Mutating a minibinder against a Planctomycetia carbonic anhydrase

The surface this binder covers on a carbonic anhydrase from Planctomycetia is a mixture of helices, loops and short stretches of strand, with glutamates lying among nonpolar and aromatic side chains. The binder is a 66-residue minibinder with two helices. All structures and outcomes described here are model predictions, and none comes from an experiment.

Target sequence: MQKLVKGIHQFQQSTFASQKRLFERLTKGQHPLALFITCSDSRIDPSLITQTDPGELFIMRNAGNIVPAYGAVAGGEAATIEYAIGVLKIRDIIICGHSHCGAMGGLLAPDQIAKLPAVKSWLGQAEATARIIEENYAHISDPQALLTATVEENVLVQIENLRTHPSVAAALMRGDVKVHGWVYKFETGQVFAYKPEQGQYVPLAETLVEPKEVPVHLPAI

Starting binder: MSLDFLLRLRDEILAAWKSANAKDREEKEKGDNSDAAKIRKFRRKRFKYYLAQQYEQIQRQLRRFQ

A model of the two together, with the target as the first chain:
Amino acid sequence: MQKLVKGIHQFQQSTFASQKRLFERLTKGQHPLALFITCSDSRIDPSLITQTDPGELFIMRNAGNIVPAYGAVAGGEAATIEYAIGVLKIRDIIICGHSHCGAMGGLLAPDQIAKLPAVKSWLGQAEATARIIEENYAHISDPQALLTATVEENVLVQIENLRTHPSVAAALMRGDVKVHGWVYKFETGQVFAYKPEQGQYVPLAETLVEPKEVPVHLPAI
Amino acid sequence: MSLDFLLRLRDEILAAWKSANAKDREEKEKGDNSDAAKIRKFRRKRFKYYLAQQYEQIQRQLRRFQ
């Protein structure tokens, strides 16, 4: 606790004091560049890896960067997504998984979470990820490669669930919103972006060449 | 949605479908049978399945302009 208290006072005396104009602007409202959906894992800091200031990201975090299908749970995720699209008029939604994801590890090894009933119940919202891995990735023998494939697959599954949300579906139909699948490797600092036509995640640096976008903007129904 | 918007989306879906098929042929010619290549092929198949569903939805909406 003492380290956090010292950090607050250091922030007030240094960062806040040197950036008073920024914090004054924030009293007038927010205009985030993106809705950033990622894991609660302490090794992931969305503002750090994107080099953004307060007010630039609208952030949603949970165990495993999970977006429940619309109506599946009475959780805050649907409200956060609706607010981001309908009120803040955000045009870019990022679902960002990460390397060494403990939630995806738990999904692959249910006995490791057997004594964590809330976690187990929550990871039930990612059952499609587990089933796709079990049925279609049986040829991967290396446990670390399987975990990586699971992290990557889960981002795609959560994108599909995101499209079931009415605010997202309507905005996609108008061409007002784009959805991005990212995976962050904290051990290398690299971010990989999913390219559907290639079937793979590629380093963001390689997207400087004219990227081929997935042009589908219609609702998932 | 306007007719022009639907026709553009249809054309973009067809272009994305052709691009995914071209990637499948390219990897088959290289003979890459690695686990990574199997995953990429599976994901392109999943993507093409999604494109087919969206194409069907667009075609239904285009009939409203006949």
């Amino acid at each position: 606790m003492q380290k956090l208290v010292k950090g607050i006072h250091q922030f007030q005396q240094s960062t806040f004091a040197s950036q008073k104009r920024l914090f004054e602007r924030l009293t007038k409202g927010q205009h985030p560049l993106a809705l950033f959906i990622t894991c609660s894992d302490s090794r992931i800091d969305p503002s750090l890896i994107t080099q953004t200031d307060p007010g630039e990201l609208f952030i949603m975090r949970n165990a495993g960067n999970i977006v429940p299908a619309y109506g599946a749970v009475a959780g805050g995720e649907a409200a956060t997504i609706e607010y981001a699209i309908g009120v803040l008029k955000i045009r870019d939604i990022i679902i960002c998984g990460h390397s060494h994801c403990g939630a995806m590890g738990g999904l692959l090894a249910p006995d490791q979470i057997a004594k964590l009933p809330a976690v187990k119940s929550w990871l039930g919202q990612a059952e499609a990820t587990a089933r796709i891995i079990e049925e279609n990735y049986a040829h991967i023998s290396d446990p670390q490669a399987l975990l990586t494939a699971t992290v990557e697959e889960n981002v795609l599954v959560q994108i599909e669930n995101l499209r079931t949300h009415p605010s997202v579906a309507a905005a996609l139909m108008r061409g007002d919103v784009k959805v991005h699948g990212w995976v962050y490797k904290f051990e290398t600092g690299q971010v990989f972006a999913y390219k559907p036509e290639q079937g793979q995640y590629v380093p963001l640096a390689e997207t400087l060449v004219e990227p081929k976008e997935v042009p589908v903007h219609l609702p998932a129904i | 949605m306007s007719l022009d918007f639907l026709l553009r989306l249809r054309d973009e879906i067809l272009a994305a479908w052709k691009s995914a098929n071209a990637k499948d042929r390219e990897e088959k010619e290289k003979g890459d049978n690695s686990d990574a290549a199997k995953i990429r092929k599976f994901r392109r198949k999943r993507f093409k399945y999604y494109l087919a569903q969206q194409y069907e939805q667009i075609q239904r909406q285009l009939r409203r302009f006949q």

At the start, the binder's second helix makes most of the contact, with its Arg43 and Arg46 forming salt bridges to target glutamates. Each trial mutates the reference, meaning the best design so far, and is compared with it.

Trial 1. Gln61Leu changes a second-helix residue that has no lasting contact with the target. Predicted binding is on par with that of the reference, so the mutation is not kept. The leucine only grazes target Met173, probably burying too little surface to matter.

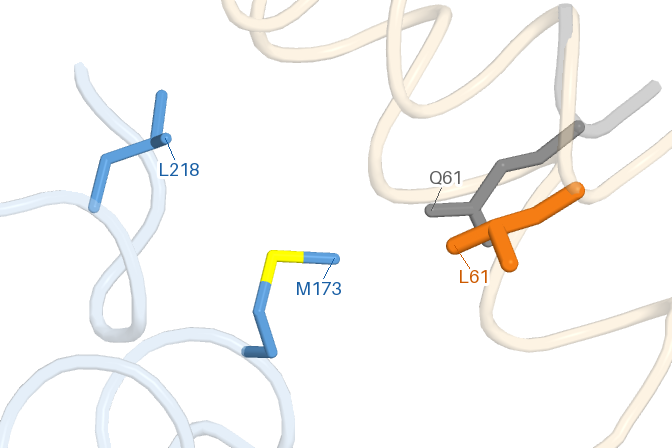
Gln61Leu near target Met173 and Leu218, with the old side chain in gray, the new one in orange and target residues in blue. The close-ups each come from a single predicted structure, whose polar contacts are dashed; only those that persist from model to model count as bonds in the text.

Trial 2. Leu3Glu puts a charge early in the first helix, where the leucine makes no persistent target contact. What it produces in the model is essentially unaltered binding, and the reference stands. The glutamate does not engage the target either, which likely explains the tolerance, although some contacts appear elsewhere.

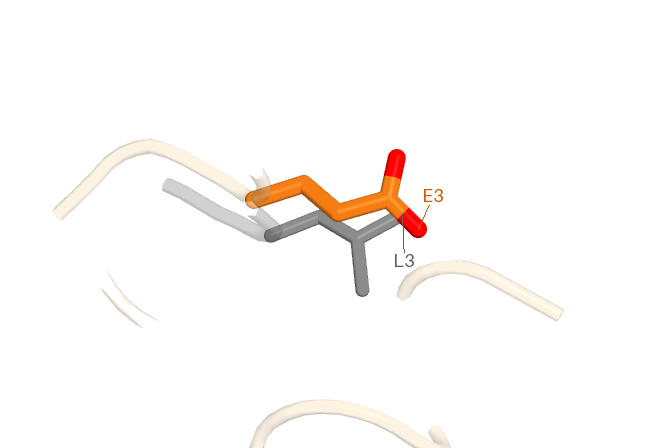
Leu3Glu, with no target residue close enough to draw.

Trial 3. Arg43Leu+Phe47Arg alters the middle of the second helix. Arg43 forms a salt bridge with target Glu152 and lies against Leu156, Tyr194 and Gly199, while Phe47 rests on target Pro196, Glu197 and Val214. The computed verdict is detrimental, and the pair is dropped. The binder can no longer be placed reliably. Losing either the charge pairing or the aromatic packing could be responsible, and the trial cannot separate them.

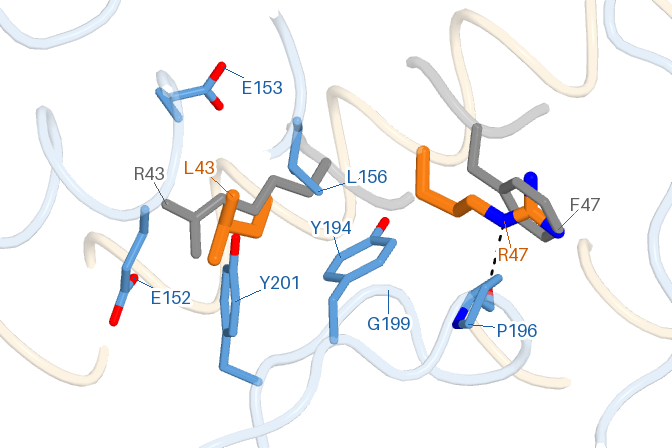
Arg43Leu+Phe47Arg with target Glu152, Glu153, Leu156, Tyr194 and Pro196.

Trial 4. Ile39Leu+Ile58Leu swaps two second-helix isoleucines for their isomer. Ile39 touches target Tyr137 and Ile140, and Ile58 touches target Leu218. Modeling suggests that the binder loses affinity, so both isoleucines stay. No trustworthy bound arrangement emerges. Since hydrophobicity hardly changes, side-chain shape may matter at one or both sites.

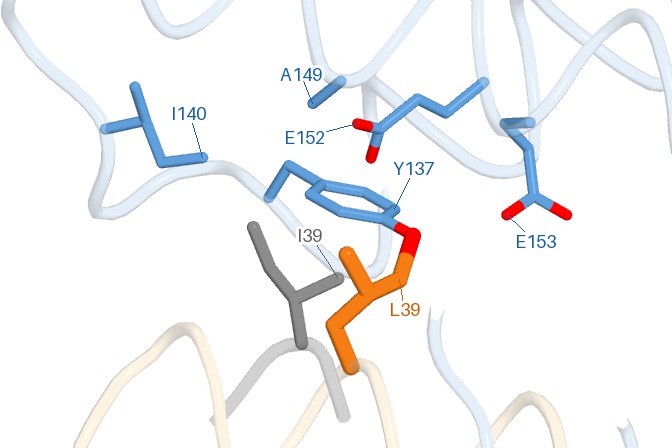
Ile39Leu with target Tyr137, Ile140, Ala149, Glu152 and Glu153.

Trial 5. Glu12Met replaces a first-helix glutamate that lies against target Pro215. The predicted consequence is preserved binding, with no change of reference. Methionine merely brushes target Glu213, Val214 and Pro215, so it apparently finds no pocket to reward its nonpolar character.

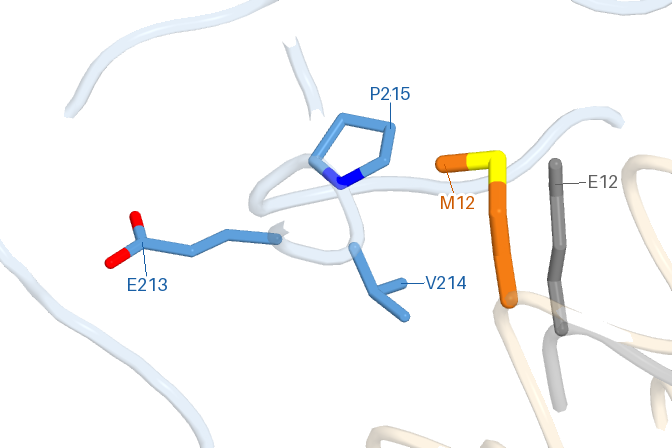
Glu12Met beside target Glu213, Val214 and Pro215.

Trial 6. Asp35Glu+Gln57Asn lengthens one second-helix side chain and shortens another, which touch target Ile140 and Ile221 respectively. Binding is expected to roughly match the reference, and neither mutation is kept. The binder shifts, bringing Glu35 onto target His139 and Asn57 onto target Met173. Binder Arg43 gains a salt bridge to target Glu153 while binder Phe42 leaves target Ile132 and Asn136, so gains and losses may cancel.

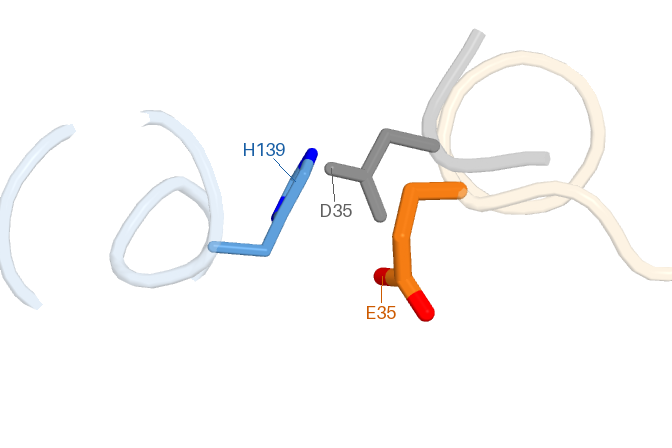
Asp35Glu near target His139, with the old binder overlaid on the new pose.

Trial 7. Arg40Leu removes a second-helix charge that sits against target Gly199 and Gln200. This yields much the same predicted binding, and Arg40 remains. The binder repositions, and Leu40 makes a backbone hydrogen bond with target Gln200. The arginine's charge therefore seems dispensable here.

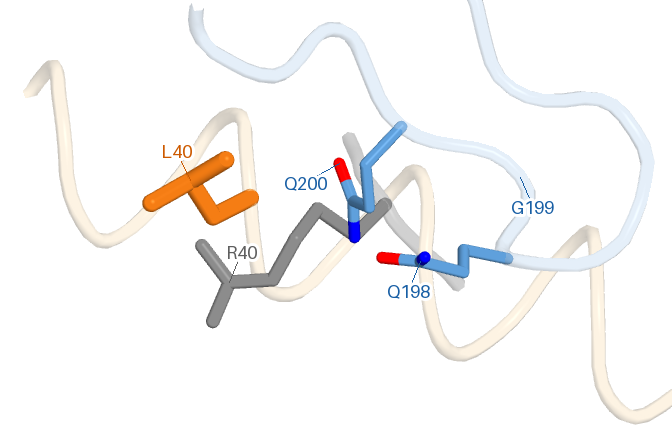
Arg40Leu beside target Gln198, Gly199 and Gln200.

Trial 8. Met1Pro+Phe5Gln changes the binder's N-terminal end, where Met1 rests on target Met173 and Phe5, in the first helix, skims the same residue. The model judges the pair beneficial, and it becomes the reference. In a shifted pose, Pro1 lies against target Arg174, and Gln5 lightly touches target Arg174 and Asp176. Binder Leu9, Ser19 and Ile39 pick up target Arg174, Glu197 and His139 respectively, while some other contacts lapse. Glutamine may suit its charged neighbors better than phenylalanine would, but neither mutation can be credited alone.

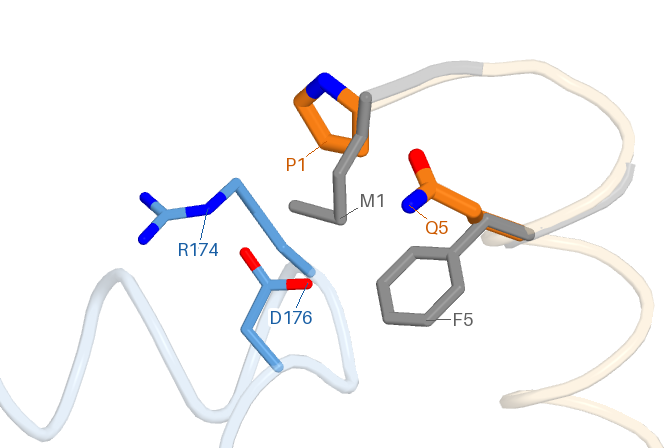
Met1Pro+Phe5Gln near target Arg174 and Asp176, with the old binder overlaid on the new pose.

Trial 9. Ile39Lys+Gln57Met acts on the second helix, where Ile39 now contacts target Tyr137 and His139, and Gln57 contacts target Met173. For complex formation, the prediction is a large loss, and the pair is discarded. The model finds no dependable placement for the binder. A charge replacing nonpolar packing at position 39 is a plausible cause, and trial 4 also hints at a sensitive site, but both trials carry a second mutation.

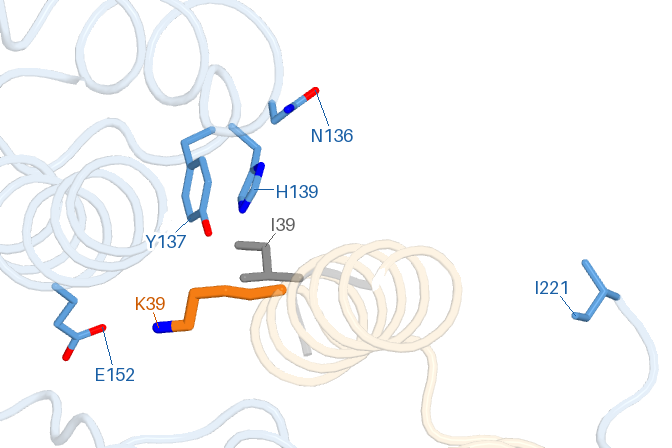
Ile39Lys with target Asn136, Tyr137, His139 and Glu152.

Trial 10. Lys23Tyr+Tyr50Trp changes one residue in each helix. Lys23 only just reaches target Glu197 and Gln198, and Tyr50 lies against target Arg163. The computed consequence is strengthened binding, and both mutations enter the reference. Tyr23 settles against target Glu197 and Gln198 and hydrogen bonds to the latter, while Trp50 keeps the contact with target Arg163. Better coverage of the loop, a broader ring against the arginine, or both could account for the gain.

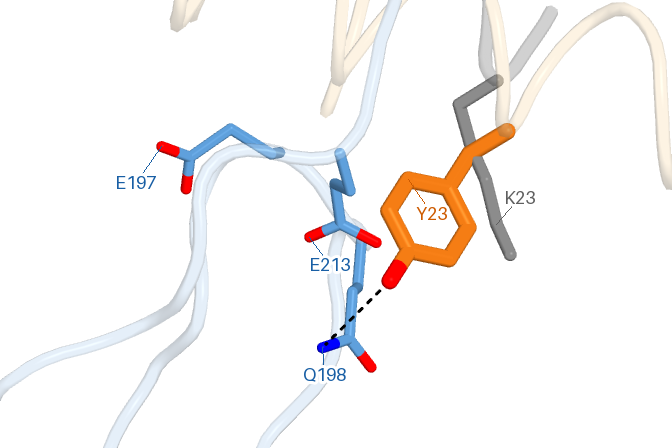
Lys23Tyr with target Glu197, Gln198 and Glu213.

Trial 11. Phe42Met replaces a second-helix ring that by now makes only glancing contact with target Ile132 and Asn136. Predicted binding is better than that of the reference, so Met42 is carried forward. It fits against target Asn136, perhaps because a flexible chain follows this surface more easily than a rigid ring. The salt bridges from binder Arg43 to target Glu152 and from binder Arg46 to target Glu153 drop out of this model, so the contacts explain the gain only partly.

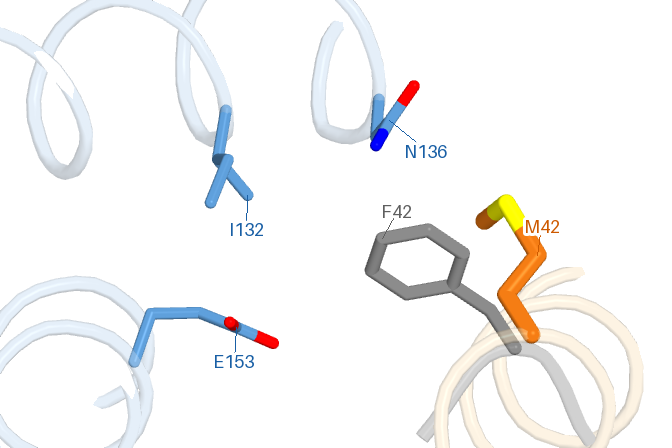
Phe42Met with target Ile132, Asn136 and Glu153.

Trial 12. Leu9Tyr enlarges a first-helix residue that touches target Arg174 and Gly175. What it produces is tighter predicted binding, and the variant becomes the reference. Tyr9 lies on target Leu172 and Met173. Binder Pro1 and Leu6 also reach that methionine as binder Gln57 leaves it, and binder Gln5 closes on target Arg174. The ring probably helps seat the start of the helix on this nonpolar patch.

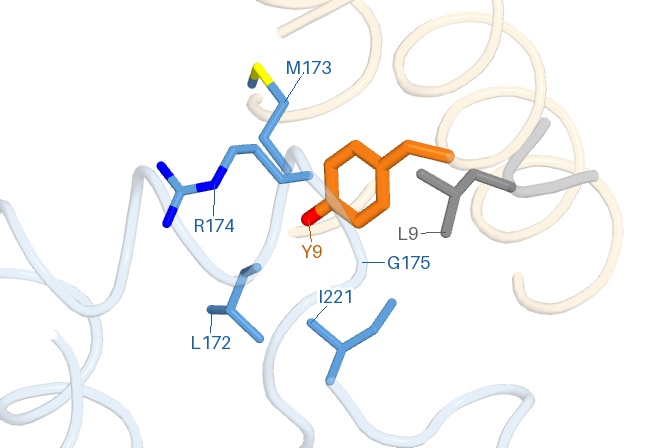
Leu9Tyr with target Leu172, Met173, Arg174 and Gly175.

Trial 13. Phe47Trp enlarges the second-helix ring that rests on target Pro196 and Glu197. The modeled verdict is inconsequential, and Phe47 stays. Tryptophan retains target Pro196 but trades Glu197 for Arg163, which looks like an even exchange.

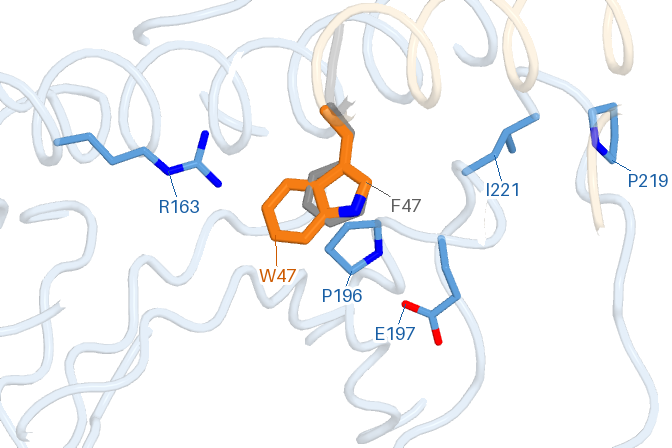
Phe47Trp with target Arg163, Pro196 and Glu197.

Trial 14. Tyr9Asp puts a short acid in place of the first-helix ring covering target Leu172 and Met173. Modeling suggests that the binder loses a great deal of affinity, so Tyr9 is retained. The pose moves, leaving Asp9 in faint contact with target Lys212, and binder Pro1, Gln5 and Leu6 lose their hold on target Met173 and Arg174. Unlike leucine or tyrosine, aspartate offers little nonpolar surface, and its charge is probably costly to bury here.

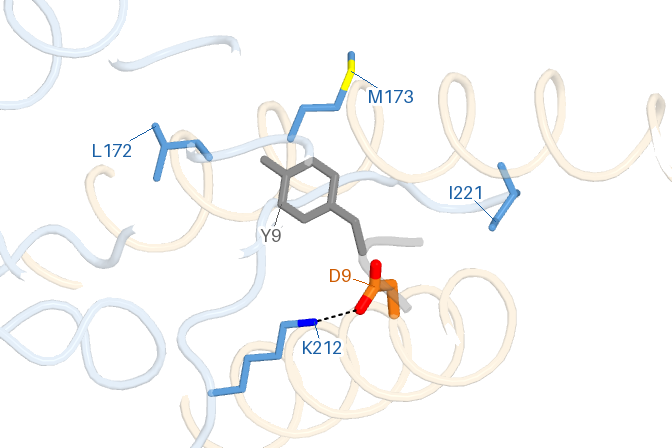
Tyr9Asp with target Leu172, Met173, Lys212 and Ile221.

Trial 15. Tyr23Phe removes the hydroxyl from a first-helix residue that covers target Glu197 and Gln198 and hydrogen bonds to Gln198. For complex formation, the prediction is no real difference, and the reference keeps its tyrosine. Phenylalanine preserves the packing without the hydrogen bond, suggesting that the ring supplies whatever this position contributes.

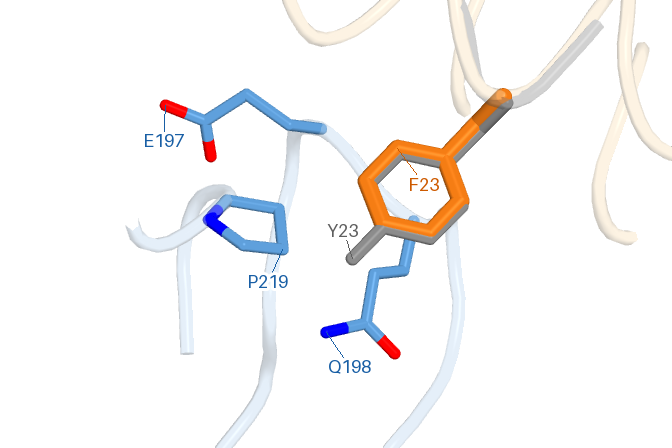
Tyr23Phe with target Glu197, Gln198 and Pro219.

Trial 16. Ser19Ala trims a first-helix residue that touches target Glu197. The expected consequence is preserved binding, which leaves the reference unchanged. Alanine makes the same contact, so the serine hydroxyl appears unnecessary.

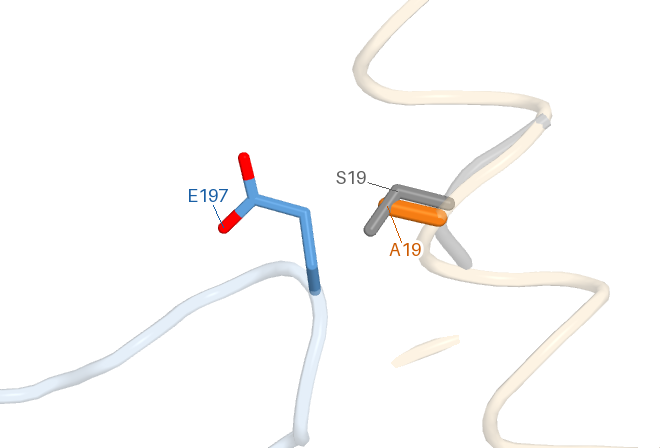
Ser19Ala beside target Glu197.

The best design overall is the one from trial 12, carrying Met1Pro+Phe5Gln+Leu9Tyr+Lys23Tyr+Phe42Met+Tyr50Trp. Its predicted binding is far better than that of the start. Its interface is modeled with confidence and includes the salt bridges that were missing in trial 11.

Final binder: PSLDQLLRYRDEILAAWKSANAYDREEKEKGDNSDAAKIRKMRRKRFKYWLAQQYEQIQRQLRRFQ

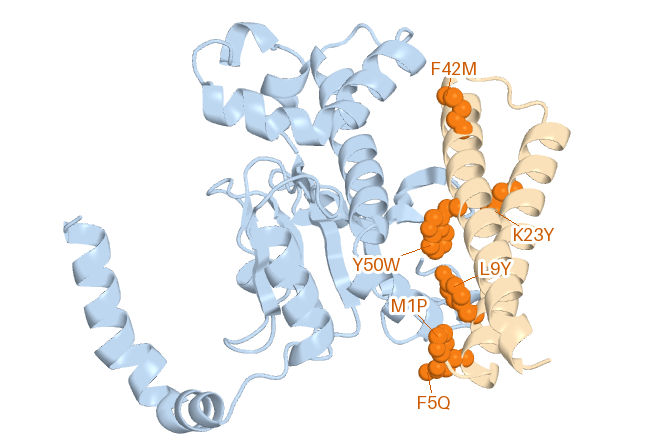
The final complex, with the target in pale blue, the binder in pale orange and side chains that differ from the start as orange spheres.

For this target, the predictions favor a second helix that combines charge pairing with close packing. Binder Arg43 pairs with target Glu152 and Glu153, and binder Arg46 with target Glu153 and Glu160, while binder Arg44 hydrogen bonds to the backbone of target Gln198. The case for Arg44 and Arg46 rests on contacts alone, as neither is mutated. Around them, the models favor isoleucine at 39 against target Tyr137 and His139, methionine at 42 against target Asn136, and an aromatic ring at 47 on target Pro196.

On the first helix, the clearest predicted preference is for tyrosine at 9 over target Leu172 and Met173. Pro1 with Gln5 is favored as a pair, as is a ring at 23 on target Glu197 and Gln198 together with binder Trp50 on target Arg163. The substitutions tried at binder positions 3, 12, 19, 35, 40 and 61 make little predicted difference. The models argue against aspartate at 9 and against replacing Arg43 and Phe47 together. They also suggest caution with leucine or lysine at 39, although that evidence comes only from paired mutations.